# Reshaping a minibinder against an ABM domain protein

The target is an ABM domain-containing protein from Bacillales, possibly one domain of a longer chain.

Target sequence: MNKFGLYTKFTTHEGRRDELAGMLLEAAQGMASVEGCDVYAINIPDEDPTGVWVTEVWNDSSAHQASLSLEEAKSLIQKARPLIAGIEQIKLTTLGGKGI

The site of interest comprises a largely helical stretch from Ser62 to Arg81, the loop residue Ile84, and a strand from Ala85 to Lys91.

The starting binder has 63 residues: SNSPYSGEEAFYRFFAREFMEEAREQGQTEIAEKFEKVLEKFENGEFSDEVIEEFYDAMDEFQ

Predicted starting complex, target first:
């Protein structure tokens, strides 16, 4: 059964990667109880000091939308805005695999 | 694809598009239109306090 996948790369300003990663890890702790979210992982590349990657897999795009919290989103947007120099995202059909 | 804009501008364009698309998928067409108008302004390089307030107003309405 196909699922909804997201790869998101945040590029931070110099010296701000770990701060953004920490904010995203805190948000990721809230995903543990969210139905329809199979994967929500925060990654830092081994050799890129400004990149933070988020890997997500959801039952479908509706499950992703249903998980939005406007108050949490507004707070995250305000706090993360000064840290971010770029955002890139790839929307995916996740075909399956171990752990999902 | 890469955004050619500054990080703050890239941030607002990204979330305006995300919320527009999600509002459309939920069938909230009026909300989606508000995000679309704001996104169009952001894409034209308009990042005044008034346009940013429009973005947050649309977020307040989005359920």
């Amino acid at each position: 059964m196909n699922k909804f996948g997201l790869y998101t790369k945040f590029t931070t300003h110099e010296g701000r990667r770990d701060e953004l990663a920490g904010m995203l890890l805190e948000a990721a702790q809230g995903m543990a109880s969210v139905e329809g979210c199979d994967v929500y992982a925060i990654n830092i590349p081994d050799e890129d000091p400004t990149g933070v990657w988020v890997t997500e897999v959801w039952n479908d795009s509706s499950a992703h939308q249903a998980s939005l919290s406007l108050e949490e989103a507004k707070s995250l947007i305000q706090k993360a805005r000064p840290l971010i120099a770029g955002i890139e995202q790839i929307k995916l059909t996740t075909l399956g695999g171990k752990g999902i | 694809s890469n955004s050619p804009y500054s990080g703050e501008e890239a941030f607002y364009r990204f979330f305006a598009r995300e919320f527009m698309e999600e509002a459309r998928e939920q069938g909230q067409t009026e909300i989606a239109e508000k995000f679309e108008k704001v996104l169009e302004k952001f894409e034209n390089g308009e990042f005044s306090d008034e346009v940013i307030e429009e973005f947050y107003d649309a977020m307040d309405e989005f359920q």

Every effect on binding described here, like every structure, is computed rather than measured. Each variant is made from, and compared with, the best design so far, called the template. Below, residues belong to the binder unless marked as the target's.

## Variant 1

Comment on whether proline in place of both Ser6 and Glu8, with glutamine in place of Glu18, is predicted to favour or disfavour binding.

Prediction: It disfavours binding. Neither this variant nor the starting design docks reliably, so contacts cannot explain why. Position 6 lies in a loop, and positions 8 and 18 in helix 1.

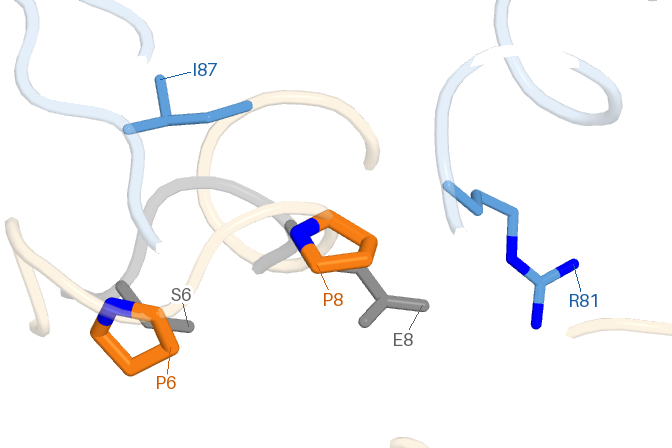
Proline in place of Ser6 and Glu8, overlaid near target Arg81 and Ile87, with old side chains gray, new ones orange and target residues blue. These views use one predicted model apiece and draw its polar contacts as dashes; the text counts only contacts that most of the models share.

## Variant 2

Is glutamine in place of Glu18, with valine in place of Phe62, expected to increase affinity?

Prediction: Yes, an increase is expected. The binder now takes a definite position. Gln18 in helix 1 rests against target Leu68, while the loop residue Val62 meets target Ser69 and hydrogen-bonds through its backbone to target Lys74. A neutral amide may suit a leucine neighbour better than a charge does, but neither substitution is tested alone. This becomes the template.

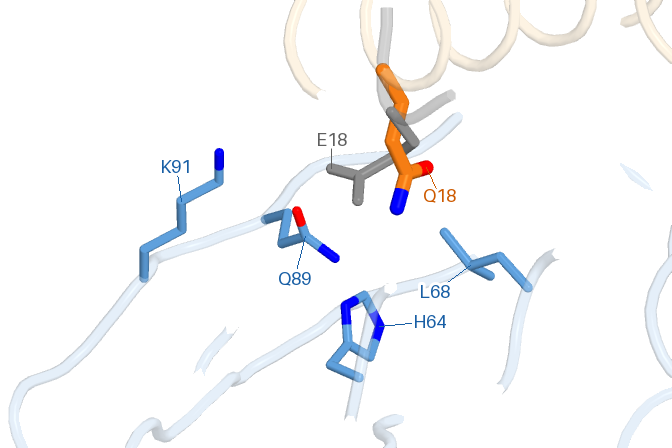
Glutamine in place of Glu18, with target His64, Leu68, Gln89 and Lys91.

## Variant 3

With arginine in place of Phe14 and leucine in place of Phe19, is the variant predicted to bind less or more avidly than the template?

Prediction: Less avidly. In the template's first helix, Phe14 covers target Ile87 and Gln89, and Phe19 lies against target Leu68 and Ile77. The variant has no dependable placement. These mostly nonpolar patches probably suit aromatic rings better than a charge or a smaller side chain.

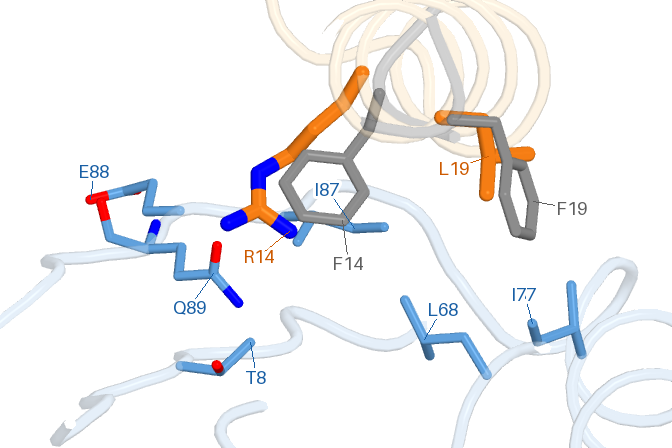
Arginine in place of Phe14 and leucine in place of Phe19, overlaid on the template's pose near target Leu68, Ile77, Ile87 and Gln89.

## Variant 4

Weaker or stronger in the model: the binder with histidine in place of Phe14 and tryptophan in place of Glu21?

Prediction: Weaker. Docking becomes uncertain. Histidine is more polar than the phenylalanine that covers target Ile87 and Gln89. Further along helix 1, Glu21 only grazes target Lys91, but tryptophan removes a complementary charge and adds bulk. Either could be responsible.

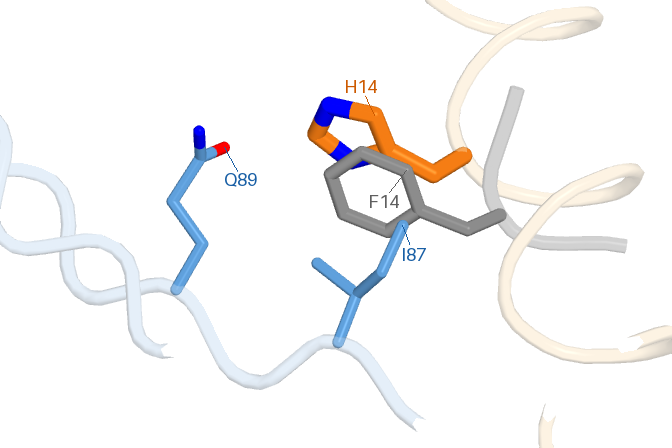
Histidine in place of Phe14, with target Ile87 and Gln89.

## Variant 5

Going by the predictions, should I prioritize methionine in place of Gly7, aspartate in place of Tyr12 and glutamate in place of Met59?

Prediction: No, deprioritize this variant; computed binding falls sharply. In the template, loop residue Gly7 brushes target Ile84 and Ala85, and Tyr12 in helix 1 leans on target Arg81. Met59 in helix 3 contacts target Lys74 and hydrogen-bonds to it through the backbone. The variant finds no clear orientation, although both new acids replace neighbours of positive charges. Lost packing or crowding at position 7 may outweigh any attraction.

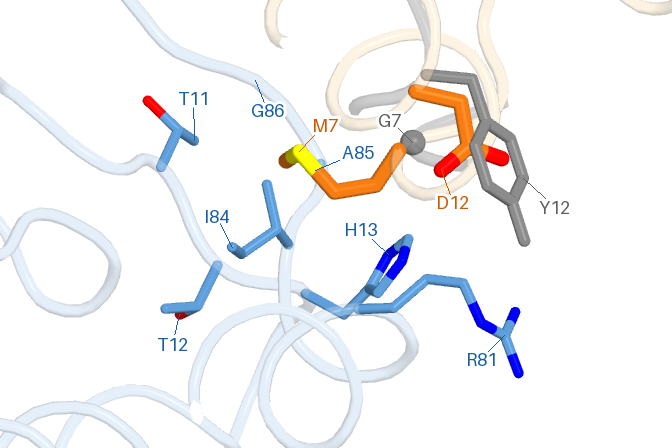
Methionine in place of Gly7 and aspartate in place of Tyr12, overlaid on the template's pose near target Arg81, Ile84 and Ala85.

## Variant 6

Does arginine in place of Glu8, with phenylalanine in place of Tyr56, strengthen predicted binding?

Prediction: No, modelled binding gets weaker. Glu8 forms a salt bridge with target Arg81, and Tyr56 in helix 3 touches target Gln78. The variant cannot be placed reliably. Setting one arginine against another seems a likelier cause than losing the tyrosine hydroxyl, though the two are not separated.

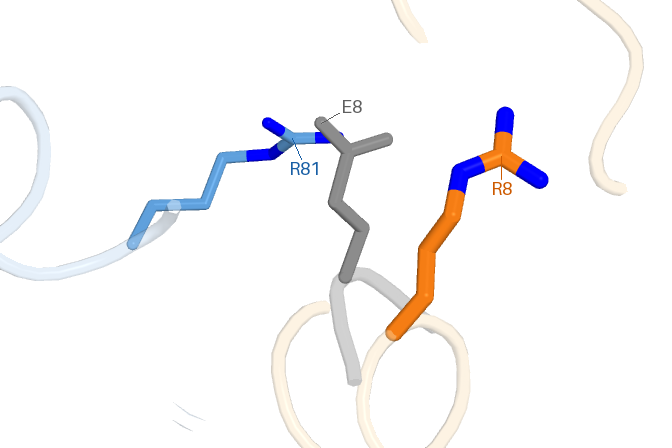
Arginine in place of Glu8, with target Arg81.

## Variant 7

Comment on whether glutamate in place of Ser3, with alanine in place of Glu22, favours or disfavours modelled binding.

Prediction: It strongly favours binding. In helix 1, Glu22 lies against target Gln65, whereas Ala22 nestles against target Leu68. Nearby Glu25 gains contact with target Ser62 and Gln65. A small, helix-friendly alanine plausibly lets the helix approach more closely. Loop position 3 makes no lasting contact in either form, though it may still contribute. Both substitutions enter the template.

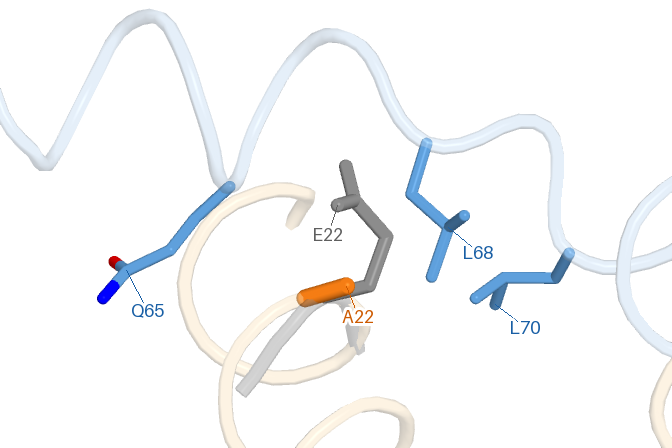
Alanine in place of Glu22, overlaid on the variant's pose near target Gln65, Leu68 and Leu70.

## Variant 8

Is isoleucine in place of Tyr5, with threonine in place of Tyr12, expected to increase affinity?

Prediction: No; essentially no change is expected. Loop position 5 has no stable contact before or after. Thr12 gives up the tyrosine's contact with target Arg81, but Tyr56 now meets that arginine, perhaps compensating. Glu25 also stops touching target Ser62. The template is unchanged.

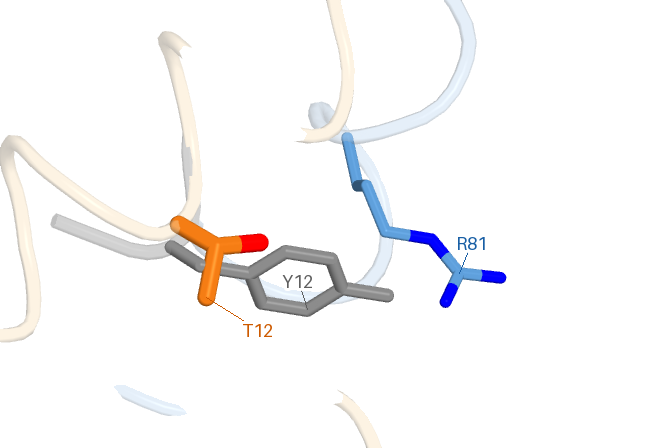
Threonine in place of Tyr12, with target Arg81.

## Variant 9

With tyrosine in place of Phe14, aspartate in place of Phe15 and serine in place of Ala22, is the variant expected to bind less or more avidly?

Prediction: Far less avidly. In the template, Phe14 meets target Ile87 and Gln89, Phe15 meets target Ile77, and Ala22 meets target Leu68. All three substitutions make this face of helix 1 more polar, and the defined docking disappears. Burying aspartate beside an isoleucine is probably the costliest part.

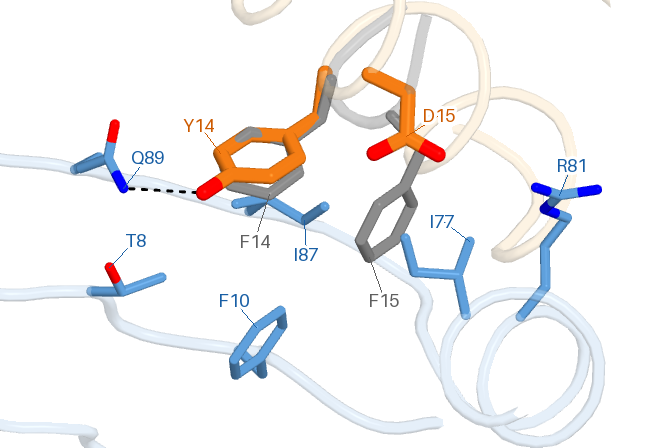
Tyrosine in place of Phe14 and aspartate in place of Phe15, with target Ile77, Arg81, Ile87 and Gln89.

## Variant 10

Weaker or stronger, as computed: the binder with glutamate in place of Phe11 and phenylalanine in place of Gln28?

Prediction: Much weaker. Phe11 in helix 1 sits among target Ile77, Arg81 and Ile84, while loop residue Gln28 hardly reaches target Leu70. The variant has no settled position. Glutamate might pair with the arginine, but it is unlikely to replace a ring's cover of the isoleucines.

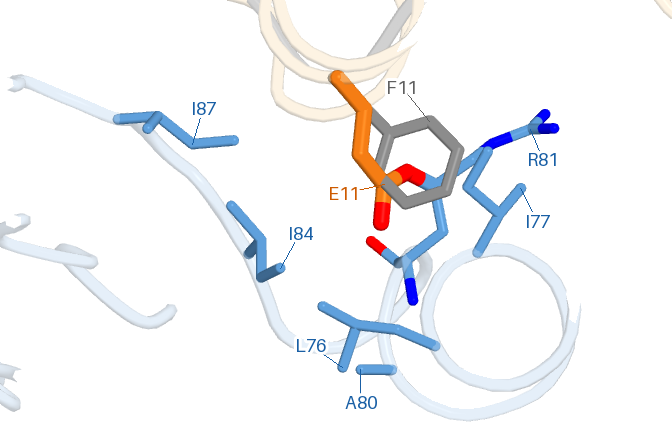
Glutamate in place of Phe11, with target Ile77, Arg81 and Ile84.

## Variant 11

On predicted binding, should I prioritize leucine in place of Gln26 together with glutamine in place of Glu61?

Prediction: Yes, prioritize it; expected binding rises. Gln26 in helix 1 hydrogen-bonds to the backbone of target Gln65 and Leu68. Leu26 trades this for nonpolar contact with target Ala66, and the backbone of Gln63 gains a hydrogen bond to target Ser69. Leucine is easier to remove from water, which may repay the lost bonds. Position 61 in helix 3 makes no persistent contact either way. The pair is carried forward.

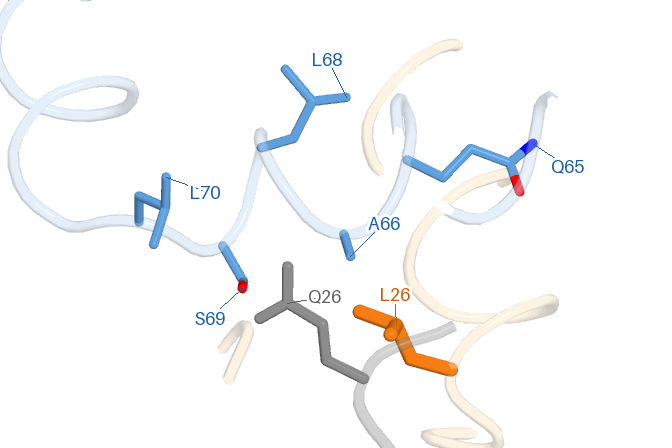
Leucine in place of Gln26, with target Gln65, Ala66 and Leu68.

## Variant 12

Does arginine in place of Asn2, with proline in place of Glu8, strengthen computed binding?

Prediction: No, it is expected to weaken. Loop position 2 does not engage the target in either design. Pro8 forfeits the salt bridge to target Arg81, and a new backbone hydrogen bond between Gly7 and target Ala85 apparently fails to make up for it.

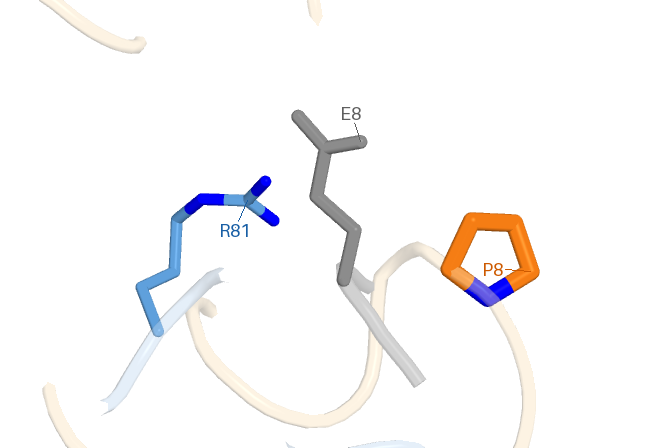
Proline in place of Glu8, with target Arg81.

## Variant 13

Comment on whether proline in place of Glu8, with asparagine in place of Glu53, is expected to favour or disfavour binding.

Prediction: It strongly disfavours binding. The bridge to target Arg81 is lost again, and the binder shifts. Tyr5 and Gly7 pair with the backbone of target Ile87 and Ala85, and Tyr12 hydrogen-bonds to target Arg81. At the other end, Met59 leaves target Gln78, and Val62 and Gln63 lose contacts with target Ser69. Position 53 in helix 3 has no regular partner on the target, so any part it plays in the steeper fall is presumably indirect.

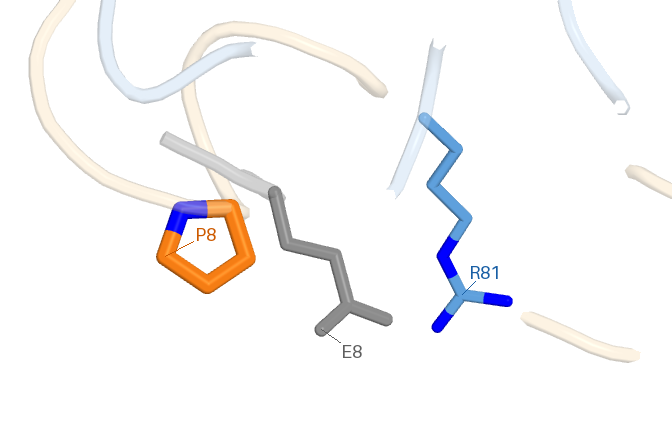
Proline in place of Glu8, shown beside target Arg81.

## Variant 14

Is proline in place of Ser6, with asparagine in place of Glu25, expected to increase affinity?

Prediction: No; a large decrease is expected. Position 6 skims target Ala85 in both designs. Glu25 hydrogen-bonds to target Ser62 and rests on target Gln65, whereas Asn25 only brushes target Gln65 and Ala66. The binder moves: Phe19 exchanges target Leu68 for target Leu70 and Ala73, Ala22 leaves target Gln65, and Glu21 loses a salt bridge with target Lys91. The bond to target Ser62 may help hold helix 1 in register.

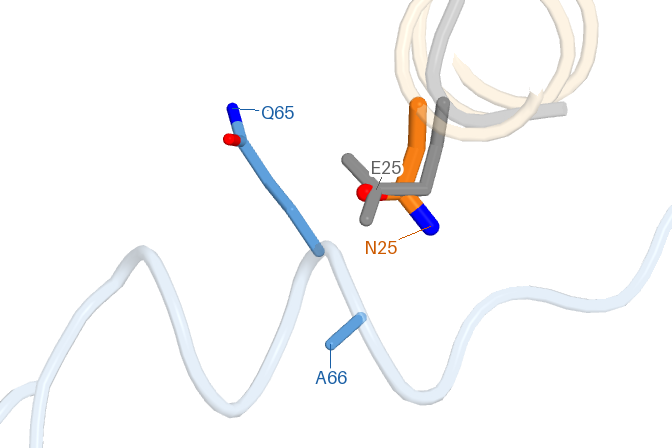
Asparagine in place of Glu25, overlaid on the variant's pose near target Gln65 and Ala66.

## Variant 15

With glutamine in place of Tyr12, tyrosine in place of Phe15 and asparagine in place of Gln63, does the modelled variant bind less or more avidly?

Prediction: Far less avidly. Gln12 releases target Arg81, which Tyr56 takes up. The terminal residue swaps its bond to target Ser69 for one to target Glu71, and Met59 stops packing against target Lys74. Tyr15 keeps the contacts with target Ile77 and Ile87 but brings a hydroxyl to that nonpolar patch. Since variant 8 tolerates losing Tyr12, this hydroxyl is a reasonable, unproven suspect.

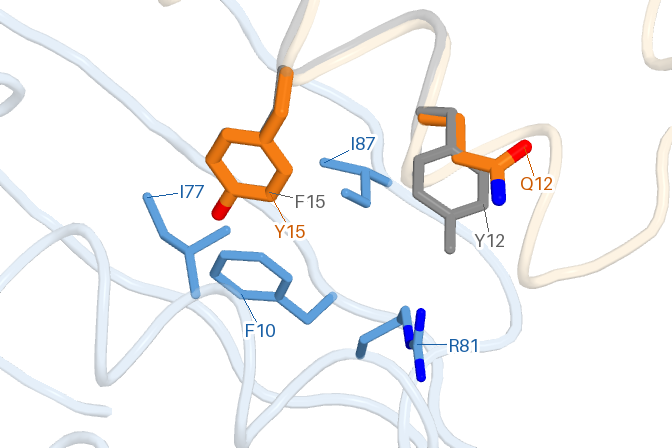
Tyrosine in place of Phe15 and glutamine in place of Tyr12, with target Phe10, Ile77, Arg81 and Ile87.

## Variant 16

Weaker or stronger, by prediction: the binder with serine in place of Glu25 and lysine in place of Glu40?

Prediction: Much weaker. Ser25 still touches target Gln65 but here lacks the bond to target Ser62. The binder slides, parting Tyr12 from target Arg81, Phe19 from target Leu68 and Ala22 from target Gln65. New contacts with target Leu70, Ala73 and Ala85 apparently do not compensate. Position 40 in helix 2 has no sustained contact, yet its charge reversal could matter, so serine cannot be singled out.

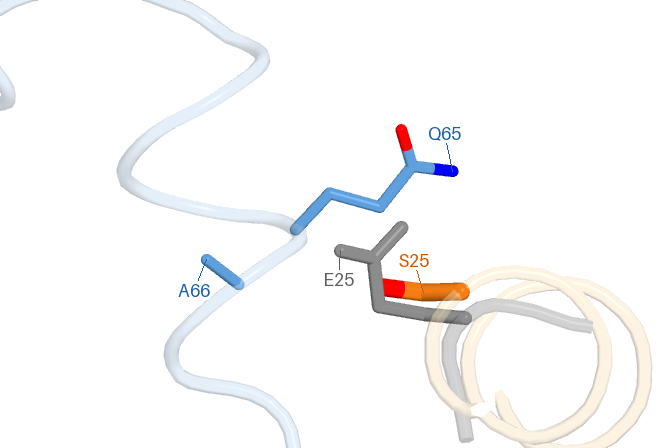
Serine in place of Glu25, overlaid on the variant's pose near target Gln65 and Ala66.

## Variant 17

Going by the model, should I prioritize arginine in place of Asn2, glycine in place of Ala10 and serine in place of Glu25?

Prediction: Yes, prioritize it; predicted binding rises. Unlike Asn2, Arg2 forms a salt bridge with target Glu88 and lies against target Ile90. Tyr5 and Gly7 pair with the backbone of target Ile87 and Ala85. Ser25 retains the hydrogen bond to target Ser62 and adds one to target Gln65, while Gln63 loses its bond to target Ser69.

Arg2 and Ser25 each appear in an earlier losing variant, so their value seems to depend on their company. Gly10 in helix 1 makes no stable contact, but might give the preceding loop freedom to follow the target strand. All three enter the template.

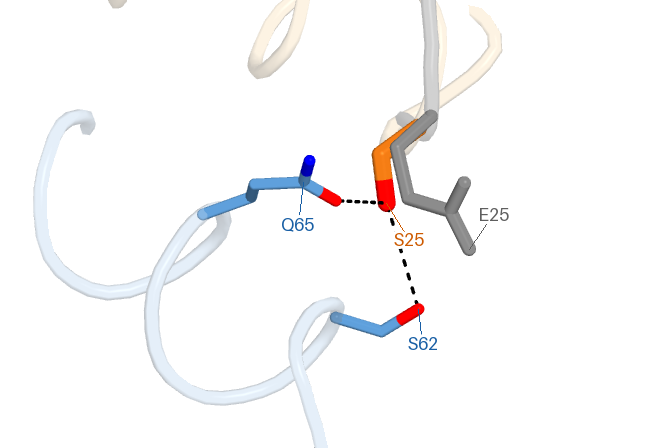
Serine in place of Glu25, with target Ser62 and Gln65.

## Variant 18

Do leucine in place of both Ile31 and Glu43, and serine in place of Asn44, strengthen predicted binding?

Prediction: No, computed binding gets far weaker. None of these helix 2 positions holds a contact with the target, before or after. Yet Ser25 loses its bonds to target Ser62 and Gln65, and Phe19 leaves target Lys74, although Tyr12 gains a bond to target Arg81. Direct contacts do not explain this; altered packing within the binder may disturb helix 1.

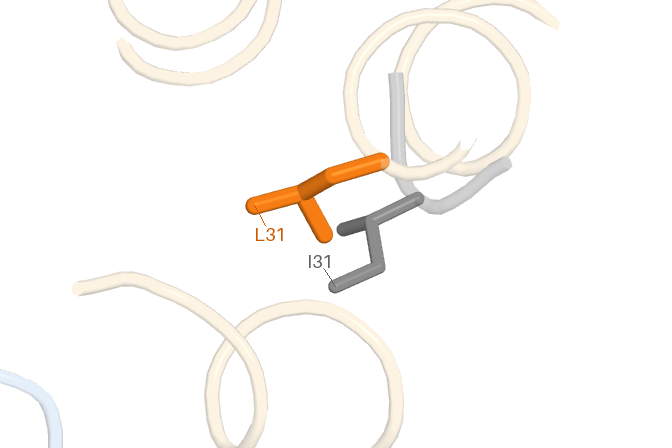
Leucine in place of Ile31, with no target residue close enough to draw.

## What the target wants from a binder

The best design is variant 17, predicted to bind far better than the start: SREPYSGEEGFYRFFARQFMEAARSLGQTEIAEKFEKVLEKFENGEFSDEVIEEFYDAMDQVQ

It combines the substitutions of variants 2, 7, 11 and 17, and its modelled interface is well defined.

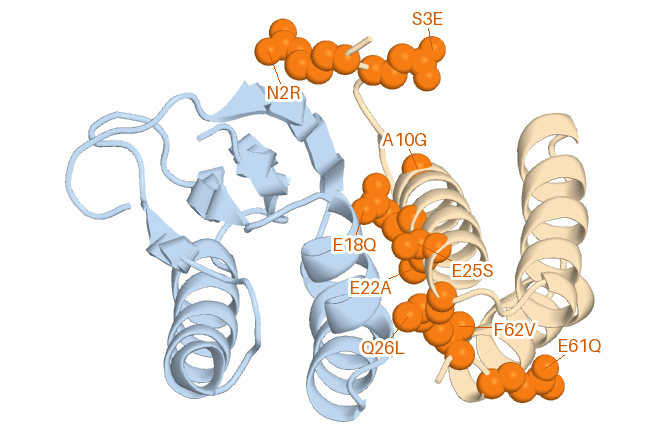
The whole final complex, with the target pale blue, the binder pale orange and side chains that differ from the start as orange spheres.

The predictions favour a nonpolar face on helix 1, with Phe11, Phe14, Phe15 and Phe19 covering target Leu68, Ile77, Ile84 and Ile87. Further along, they favour a small alanine at 22, a side chain at 25 that hydrogen-bonds to target Ser62, and leucine at 26 against target Ala66.

Around this core they favour complementary charges: Arg2 with target Glu88, Glu8 with target Arg81, and Glu21 with target Lys91. The backbones of Tyr5 and Gly7 follow the target strand, while Tyr56, Met59 and Val62 supply largely nonpolar packing against target Ser69, Lys74 and Gln78, with backbone bonds to that lysine.

They argue against making the phenylalanine face more polar, replacing Glu8 with proline or arginine, and assuming that positions outside the interface are free to change. Because every variant combines substitutions, these preferences are inferences about residues in context.